The starting design is an antibody Fv set against uS17, a protein of the bacterial small ribosomal subunit. VH meets a basic stretch of the target with acidic side chains, while VL covers a more hydrophobic patch.

Target: MTEATEVNVTESTAPAPKEKSVQKRRRGYVVSDKMDKTIVVEVEDRKSHSLYGKIVRSTKRVKAHDEDNTAGVGDLVLIEETRPLSKDKHFRLVEIVEKAR

Starting design: VH: DVQLQESGPSLVKPSQTLSLTCSVTGDSITDDFWSWIRKFPGNRLEYMGYVDLDGDTEYNPSLKSRISITRDTSKNQYYLDLNSVTTEDTATYYCANGSMEYWGQGTLVTVSA VL: DIVLTQSPATLSVTPGNSVSLSCRASQSVRNALHWYQQKSHESPRLLIKYASILLSGIPSRFSGSGSGTDFTLSINSVETEDFGMYFCQQTLSSPYTFGGGTKLEIK

Computed backbone of the complex, before any changes:
């Protein structure tokens, strides 16, 4: 931006900021952190909000990558879908939204 | 909606293997964790173990030498095998999903000579 | 093993009154404490997960609080359908132990 005049569009060919959301993100509680660099997260999918106010949900457990082993059981985390990192590990930890006390 | 149903014998002799089946409908067993829980006479609940998404297991240490939890993804079923039973294994056995939101109705298994 | 001690063992209440059920852990379980209801001849029913998260379909008169070692299940204005057994369970570390239960009965 402040470098040269012909780059007045910030990195005109640069990848868009992460807010473009090319990957699906989920929130959920960590249910296991026993494995090295892997957490199990319980995620809830809301399918449709019926006209009667009923929330239809499905709750499943998924494995996510936690490179630095930072998340613990009970933490509320944000995870993001990735390429398969192992047989059934298709997510990575993005951030810990709320630490369990 | 997910439904679970236990099946198997209601009477097992001491020293034999207790074998139970949980039939799952409304979801694929490859998409969640699946648990076994038992309730003894006197209202004591015991978590026995689970099988995970990969087919790997974790067991209550008190049962580790006797328990096996397996699954058959083609039948959408998972199983409990408890070896070398005694009368102290008499209980109502439940299957449940990983979040414990869906439970089978339970099956009473009596261990008696 | 983490021991969960529930008190009281039996709680008699007149419908319409409010009650609190206690679960105490022998060591911290953080927020990994869950509450179940079990009525006669039924399977356990999960009411509250992670100390305070009310499951969908559970009446709002149920609530949970606490962290660490001391947890409370509260029922505001008990209804006749609420009578039965209540269990807590921790899932911080294996084995995932249950409490001994509190029987909620009509006074």

No measured affinities stand behind this account: structures and outcomes alike are computed. Numbering runs sequentially along each chain. Binder residues are marked VH or VL, and unmarked residues belong to the target.

VH Asp27 pairs with Lys60, VH Asp52 and Asp54 with Lys63, and VH Glu58 with Lys34. VL Tyr50 lies against Tyr29, Val31 and Gly74. This design is the first baseline.

With VH S99G + VL N31F, predicted binding drops sharply, and no reliable pose emerges. In the baseline, VH Ser99 rests on Glu42 and Thr59, and VL Asn31 hydrogen-bonds to the Gly74 backbone. Phenylalanine cannot make that bond and may be too bulky, though the two effects are not separated.

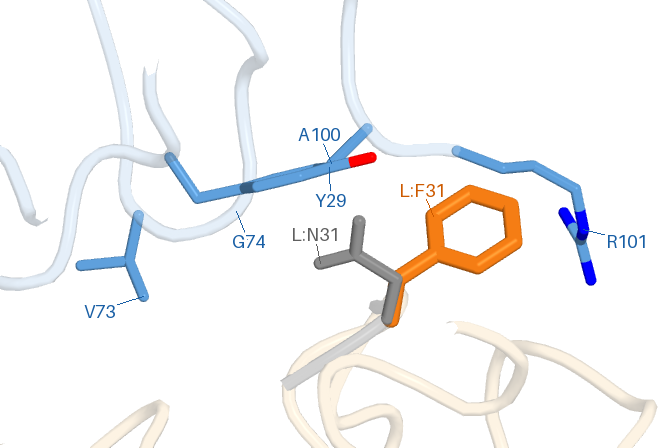
VL N31F overlaid on the baseline pose near target Val73 and Gly74, with the old side chain gray, the new one orange and target residues blue. Only one of the repeated predictions is pictured each time, with dashes for its possible hydrogen bonds; only those that persist from model to model count as bonds in the text.

With VH Y50G + VH D54I in place, modelled binding is far weaker than the baseline's, and the placement is uncertain. VH Tyr50 only grazes Lys34, but glycine may leave a cavity in the binder. Isoleucine cannot replace the salt bridge from VH Asp54 to Lys63.

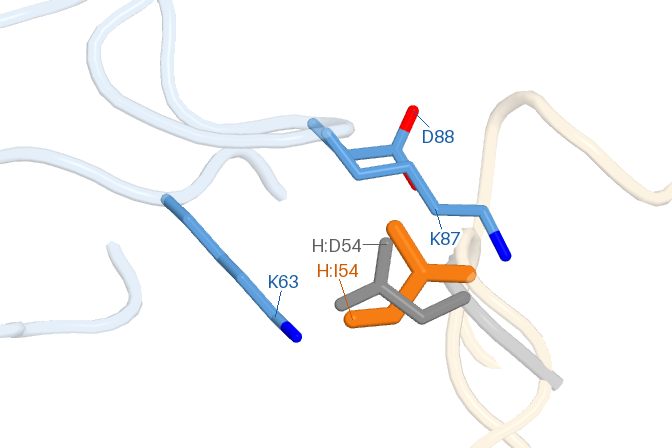
VH D54I overlaid on the baseline pose near target Lys63 and Asp88.

Relative to the baseline, VH S99R + VL R30T greatly weakens the predicted association, leaving no dependable pose. Arginine may crowd the space beside Glu42 and Thr59. Threonine lacks the charge and reach with which VL Arg30 engages Asp75 and the Val73 backbone.

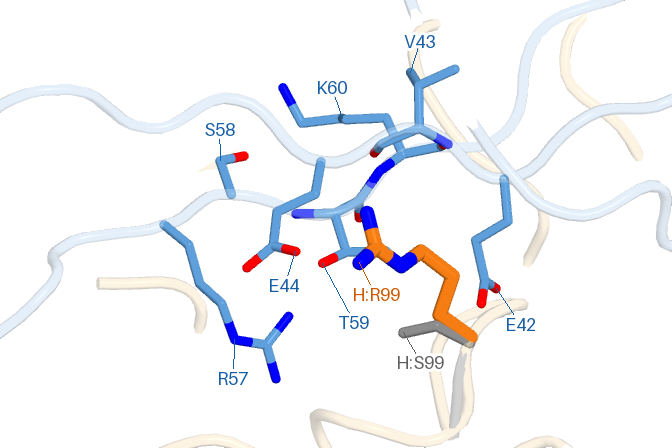
VH S99R overlaid on the baseline pose near target Glu42 and Thr59.

For VL Y50W + VL I53V, the computed verdict is a gain. VL Trp50 keeps the tyrosine's contacts and adds Val30 and Val73, while VL Val53 still touches Tyr29. The broader ring plausibly covers this hydrophobic patch better. Both mutations enter the baseline.

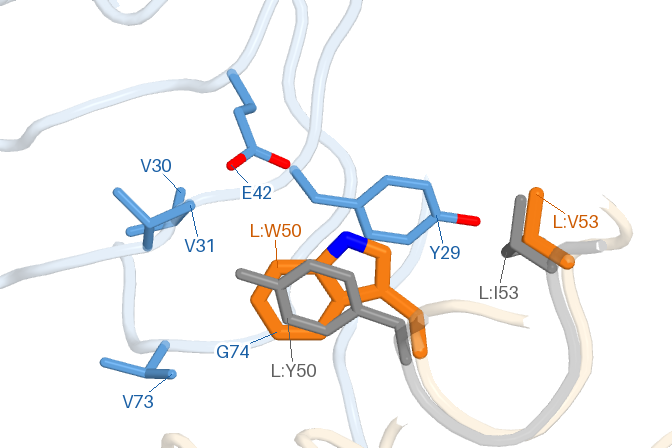
VL Y50W + VL I53V beside target Tyr29, Val30, Val31, Val73 and Gly74.

In the VH L53K + VH E101R mutant, predicted binding is much weaker, with no settled pose. VH Leu53 had packed against Val62, and VH Glu101 had hydrogen-bonded to the side chain and backbone of Thr59. Both replacements bring positive charge toward an already basic strand, a likely source of repulsion.

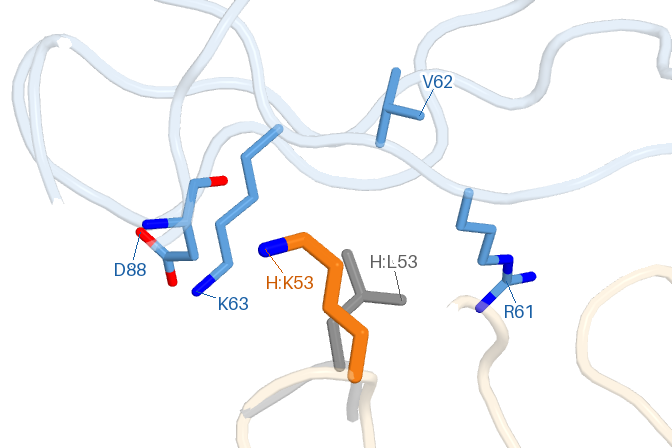
VH L53K overlaid on the baseline pose near target Arg61, Val62 and Lys63.

With VH F33L + VH D54E, modelled binding falls steeply. VH Leu33 keeps the phenylalanine's contact with Arg61 but loses Val40. VH Glu54 retains both the bridge to Lys63 and the proximity to acidic Asp88, and a VH Gly26 backbone bond to Lys47 disappears. These modest changes hardly explain so large a fall.

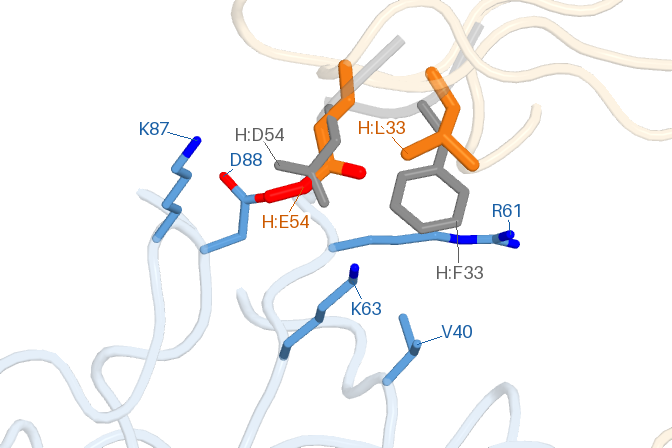
VH F33L + VH D54E beside target Val40, Arg61, Lys63 and Asp88.

With VH F33D + VH L53I + VH Y102L in place, predicted binding is stronger than the baseline's. VH Asp33 trades packing for a salt bridge to Arg61. VH Ile53 moves from Val62 to Lys63, and VH Leu102 from Ser58 to Ile55, Val56 and Arg57. The new charge pair and hydrophobic contacts may outweigh the loss of the bridge from VH Asp52 to Lys63. All three mutations are carried forward.

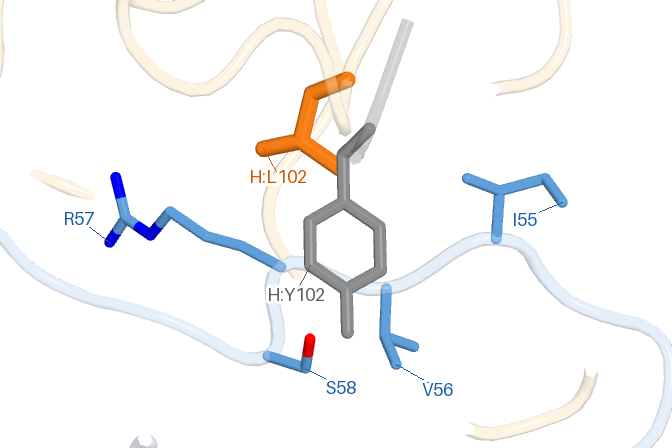
VH Y102L beside target Ile55, Val56, Arg57 and Ser58.

Relative to this baseline, VH D27H + VH D32S + VL R30T weakens the computed association. Both aspartates had been pairing with Arg57, and their replacements only brush the target. VL Thr30 keeps Arg101 but gives up Asp75 and the backbone bonds to Val73 and Ala100. VH Glu101 also releases Thr59, so polar contacts suffer on both chains.

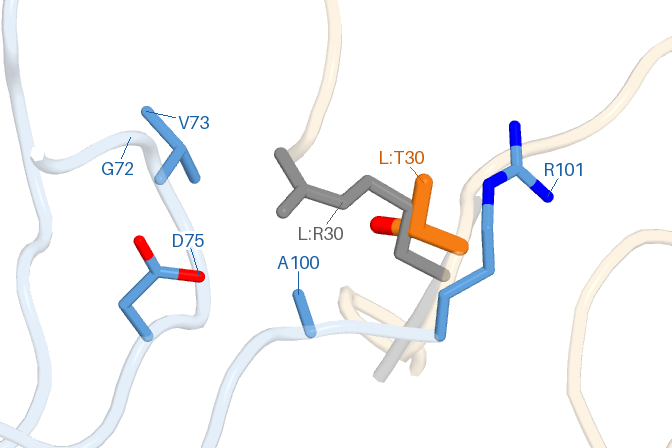
VL R30T beside target Val73, Asp75, Ala100 and Arg101.

For VH D27E + VL R30D, the predicted result is a large loss. VH Glu27 preserves the bridge to Arg57, whereas VL Asp30 retains only contact with Arg101. The charge reversal near Asp75 is the likelier cause, although VH Ile53 also leaves Lys63.

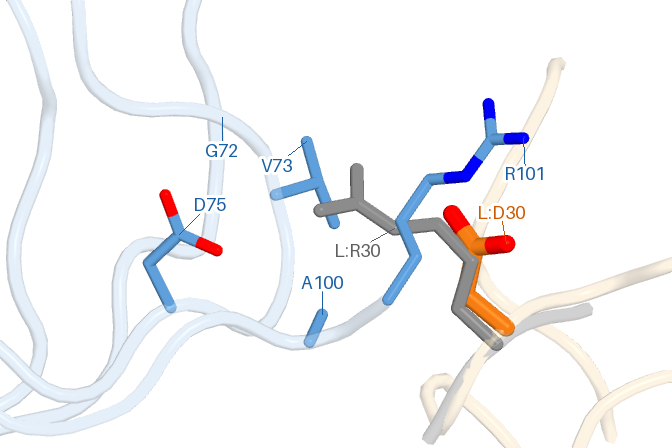
VL R30D beside target Val73, Asp75, Ala100 and Arg101.

In the VH D33N + VL S94R mutant, modelled binding is far weaker. VH Asn33 still touches Arg61 but cannot form a salt bridge. VL Ser94 had no stable contact, and the arginine now presses a positive charge against Lys34. Either electrostatic change could be costly.

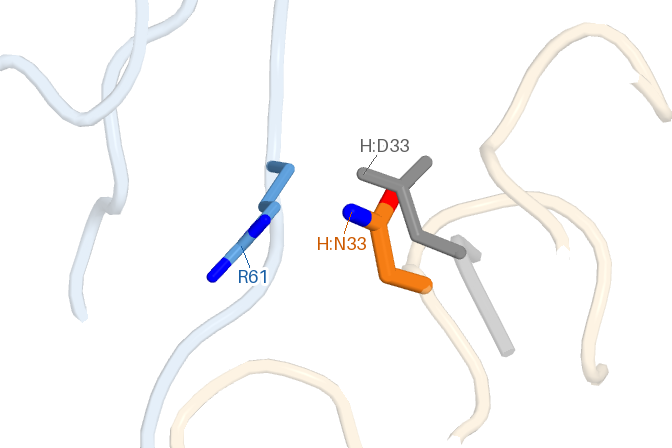
VH D33N beside target Arg61.

With VH S99R + VL S94T, predicted binding drops sharply. VL Thr94, like the serine, stays clear of the target. VH Arg99 turns a glancing contact into a hydrogen bond with Thr59, but VH Glu101 loses its hold on Ser58 and the Thr59 backbone. The long side chain appears to displace a useful neighbor.

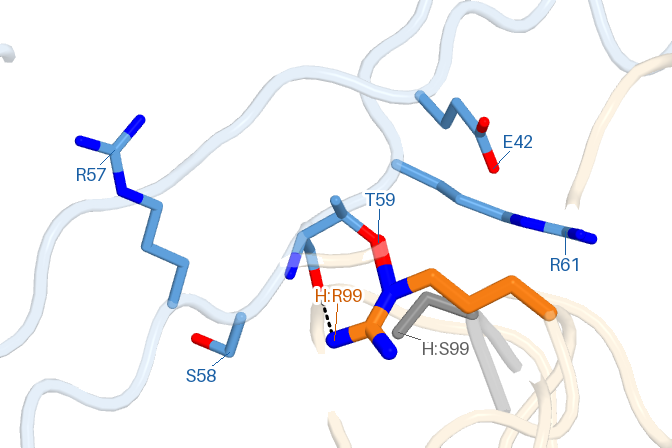
VH S99R beside target Glu42, Ser58, Thr59 and Arg61.

With VH D33Y + VL W50Y in place, computed binding is weaker than the baseline's. VH Tyr33 packs against Val40 and Arg61 at the expense of the salt bridge. VL Tyr50 loses Val31 and Val73, and VL Lys49 no longer pairs with Glu42. Restoring aromatic packing in VH apparently does not cover these losses.

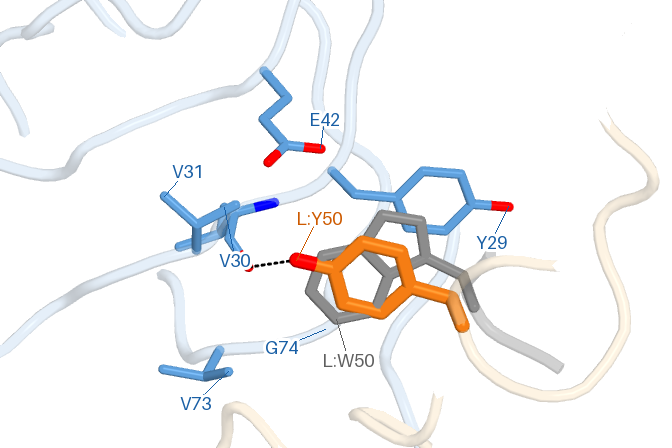
VL W50Y beside target Tyr29, Val31, Glu42, Val73 and Gly74.

Relative to the baseline, VH S99G + VL W50Y leaves the predicted association about the same, and is not adopted. VH Gly99 skims the target much as serine does, while VL Tyr50 again loses Val31 and Val73. Either the smaller ring costs little here or glycine compensates. This tolerance also points to VL N31F as the likelier problem in the first mutant, though the background differs.

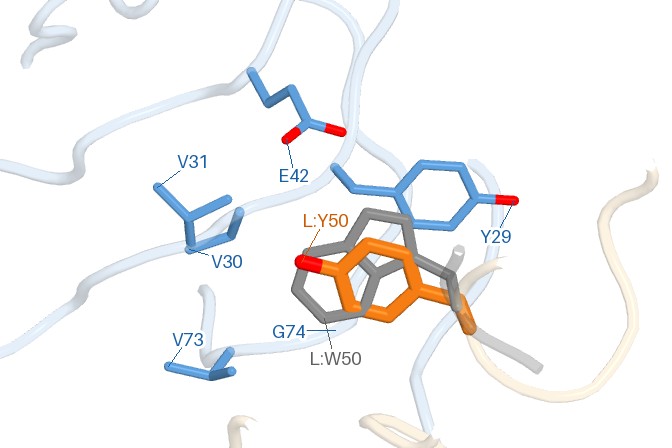
VL W50Y beside target Tyr29, Val31, Val73 and Gly74.

For VH S99G + VL R30K, the modelled verdict is a gain. VL Lys30 stays against Ala100 and Arg101 but lacks the arginine's backbone bonds and its bridge to Asp75. VH Gly99 remains in light contact, the pose shifts, and VH Ile53 gains Arg61. The contacts alone do not explain the improvement, though glycine may allow a better overall fit. Both mutations join the baseline.

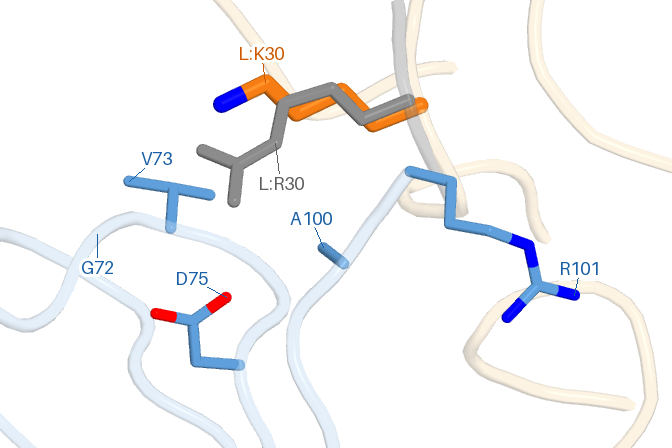
VL R30K beside target Asp75, Ala100 and Arg101.

In the VH D31Q + VH L102Q + VL K30T mutant, predicted binding is much weaker, and no trustworthy pose is found. VH Asp31 had lain against Lys60 with a backbone bond to Arg61, VH Leu102 against Ser58, and VL Lys30 against Ala100 and Arg101. Two charges and a hydrophobic side chain go at once, so the cause cannot be assigned.

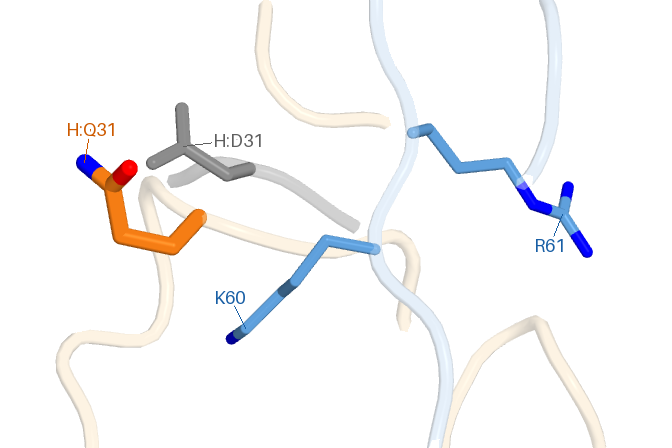
VH D31Q overlaid on the baseline pose near target Lys60 and Arg61.

With VL S56G + VL T91D + VL L92F, computed binding drops. VL Gly56 and VL Asp91 lose faint contacts with Arg57 and Val73, respectively. VL Phe92 touches Val73 as leucine did, but VL Trp50 no longer does. Added bulk and charge may disturb this hydrophobic corner, despite a new bridge from VH Asp32 to Arg61.

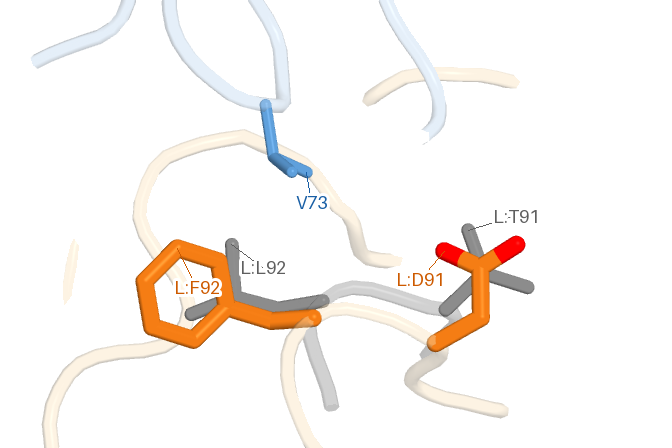
VL T91D + VL L92F beside target Val73.

With VH D31E + VH Y50W in place, predicted binding is weaker than the baseline's. VH Glu31 keeps the charge but loses close packing with Lys60 and the backbone bond to Arg61. VH Trp50 loses the tyrosine's slight touch on Lys34, and VH Ile53 leaves Arg61 and Lys63. Larger side chains seem to loosen the fit along this strand.

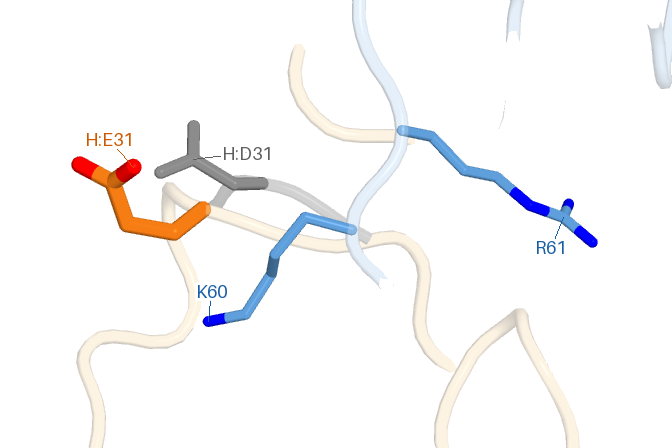
VH D31E beside target Lys60 and Arg61.

The best design overall is thus the baseline established by VH S99G + VL R30K. It also carries VH F33D + VH L53I + VH Y102L and VL Y50W + VL I53V. It is predicted to bind far better than the start, with a confidently modelled interface.

Final design: VH: DVQLQESGPSLVKPSQTLSLTCSVTGDSITDDDWSWIRKFPGNRLEYMGYVDIDGDTEYNPSLKSRISITRDTSKNQYYLDLNSVTTEDTATYYCANGGMELWGQGTLVTVSA VL: DIVLTQSPATLSVTPGNSVSLSCRASQSVKNALHWYQQKSHESPRLLIKWASVLLSGIPSRFSGSGSGTDFTLSINSVETEDFGMYFCQQTLSSPYTFGGGTKLEIK

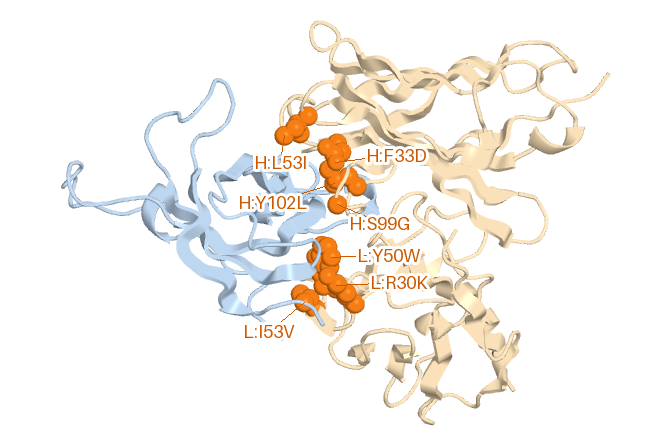
The final complex, with the target pale blue, the binder pale orange and side chains that differ from the start as orange spheres.

Because every mutant combines changes, the preferences of single positions remain inferences. Along the target's basic face, the predictions favor acidic side chains: VH Asp27 for Lys47 and Lys60, VH Asp31 beside Lys60, VH Asp33 for Arg61, VH Asp54 for Lys63 and VH Glu58 for Lys34. VH Glu101 supplies hydrogen bonds to Thr59. Around these, they favor a small residue at VH 99 and aliphatic ones at VH 53 and VH 102.

On the patch formed by Tyr29, Val31, Val73 and Gly74, the predictions favor an aromatic ring at VL 50, tryptophan giving the widest coverage, flanked by VL Val53 and VL Leu92. VL Asn31 bonds to the Gly74 backbone, VL Lys49 pairs with Glu42, and VL 30 suits a long basic side chain. They disfavor new positive charge facing Lys34 or the strand from Thr59 to Lys63, arginine at VH 99, threonine or aspartate at VL 30, and lengthening the aspartates at VH 31 and VH 54.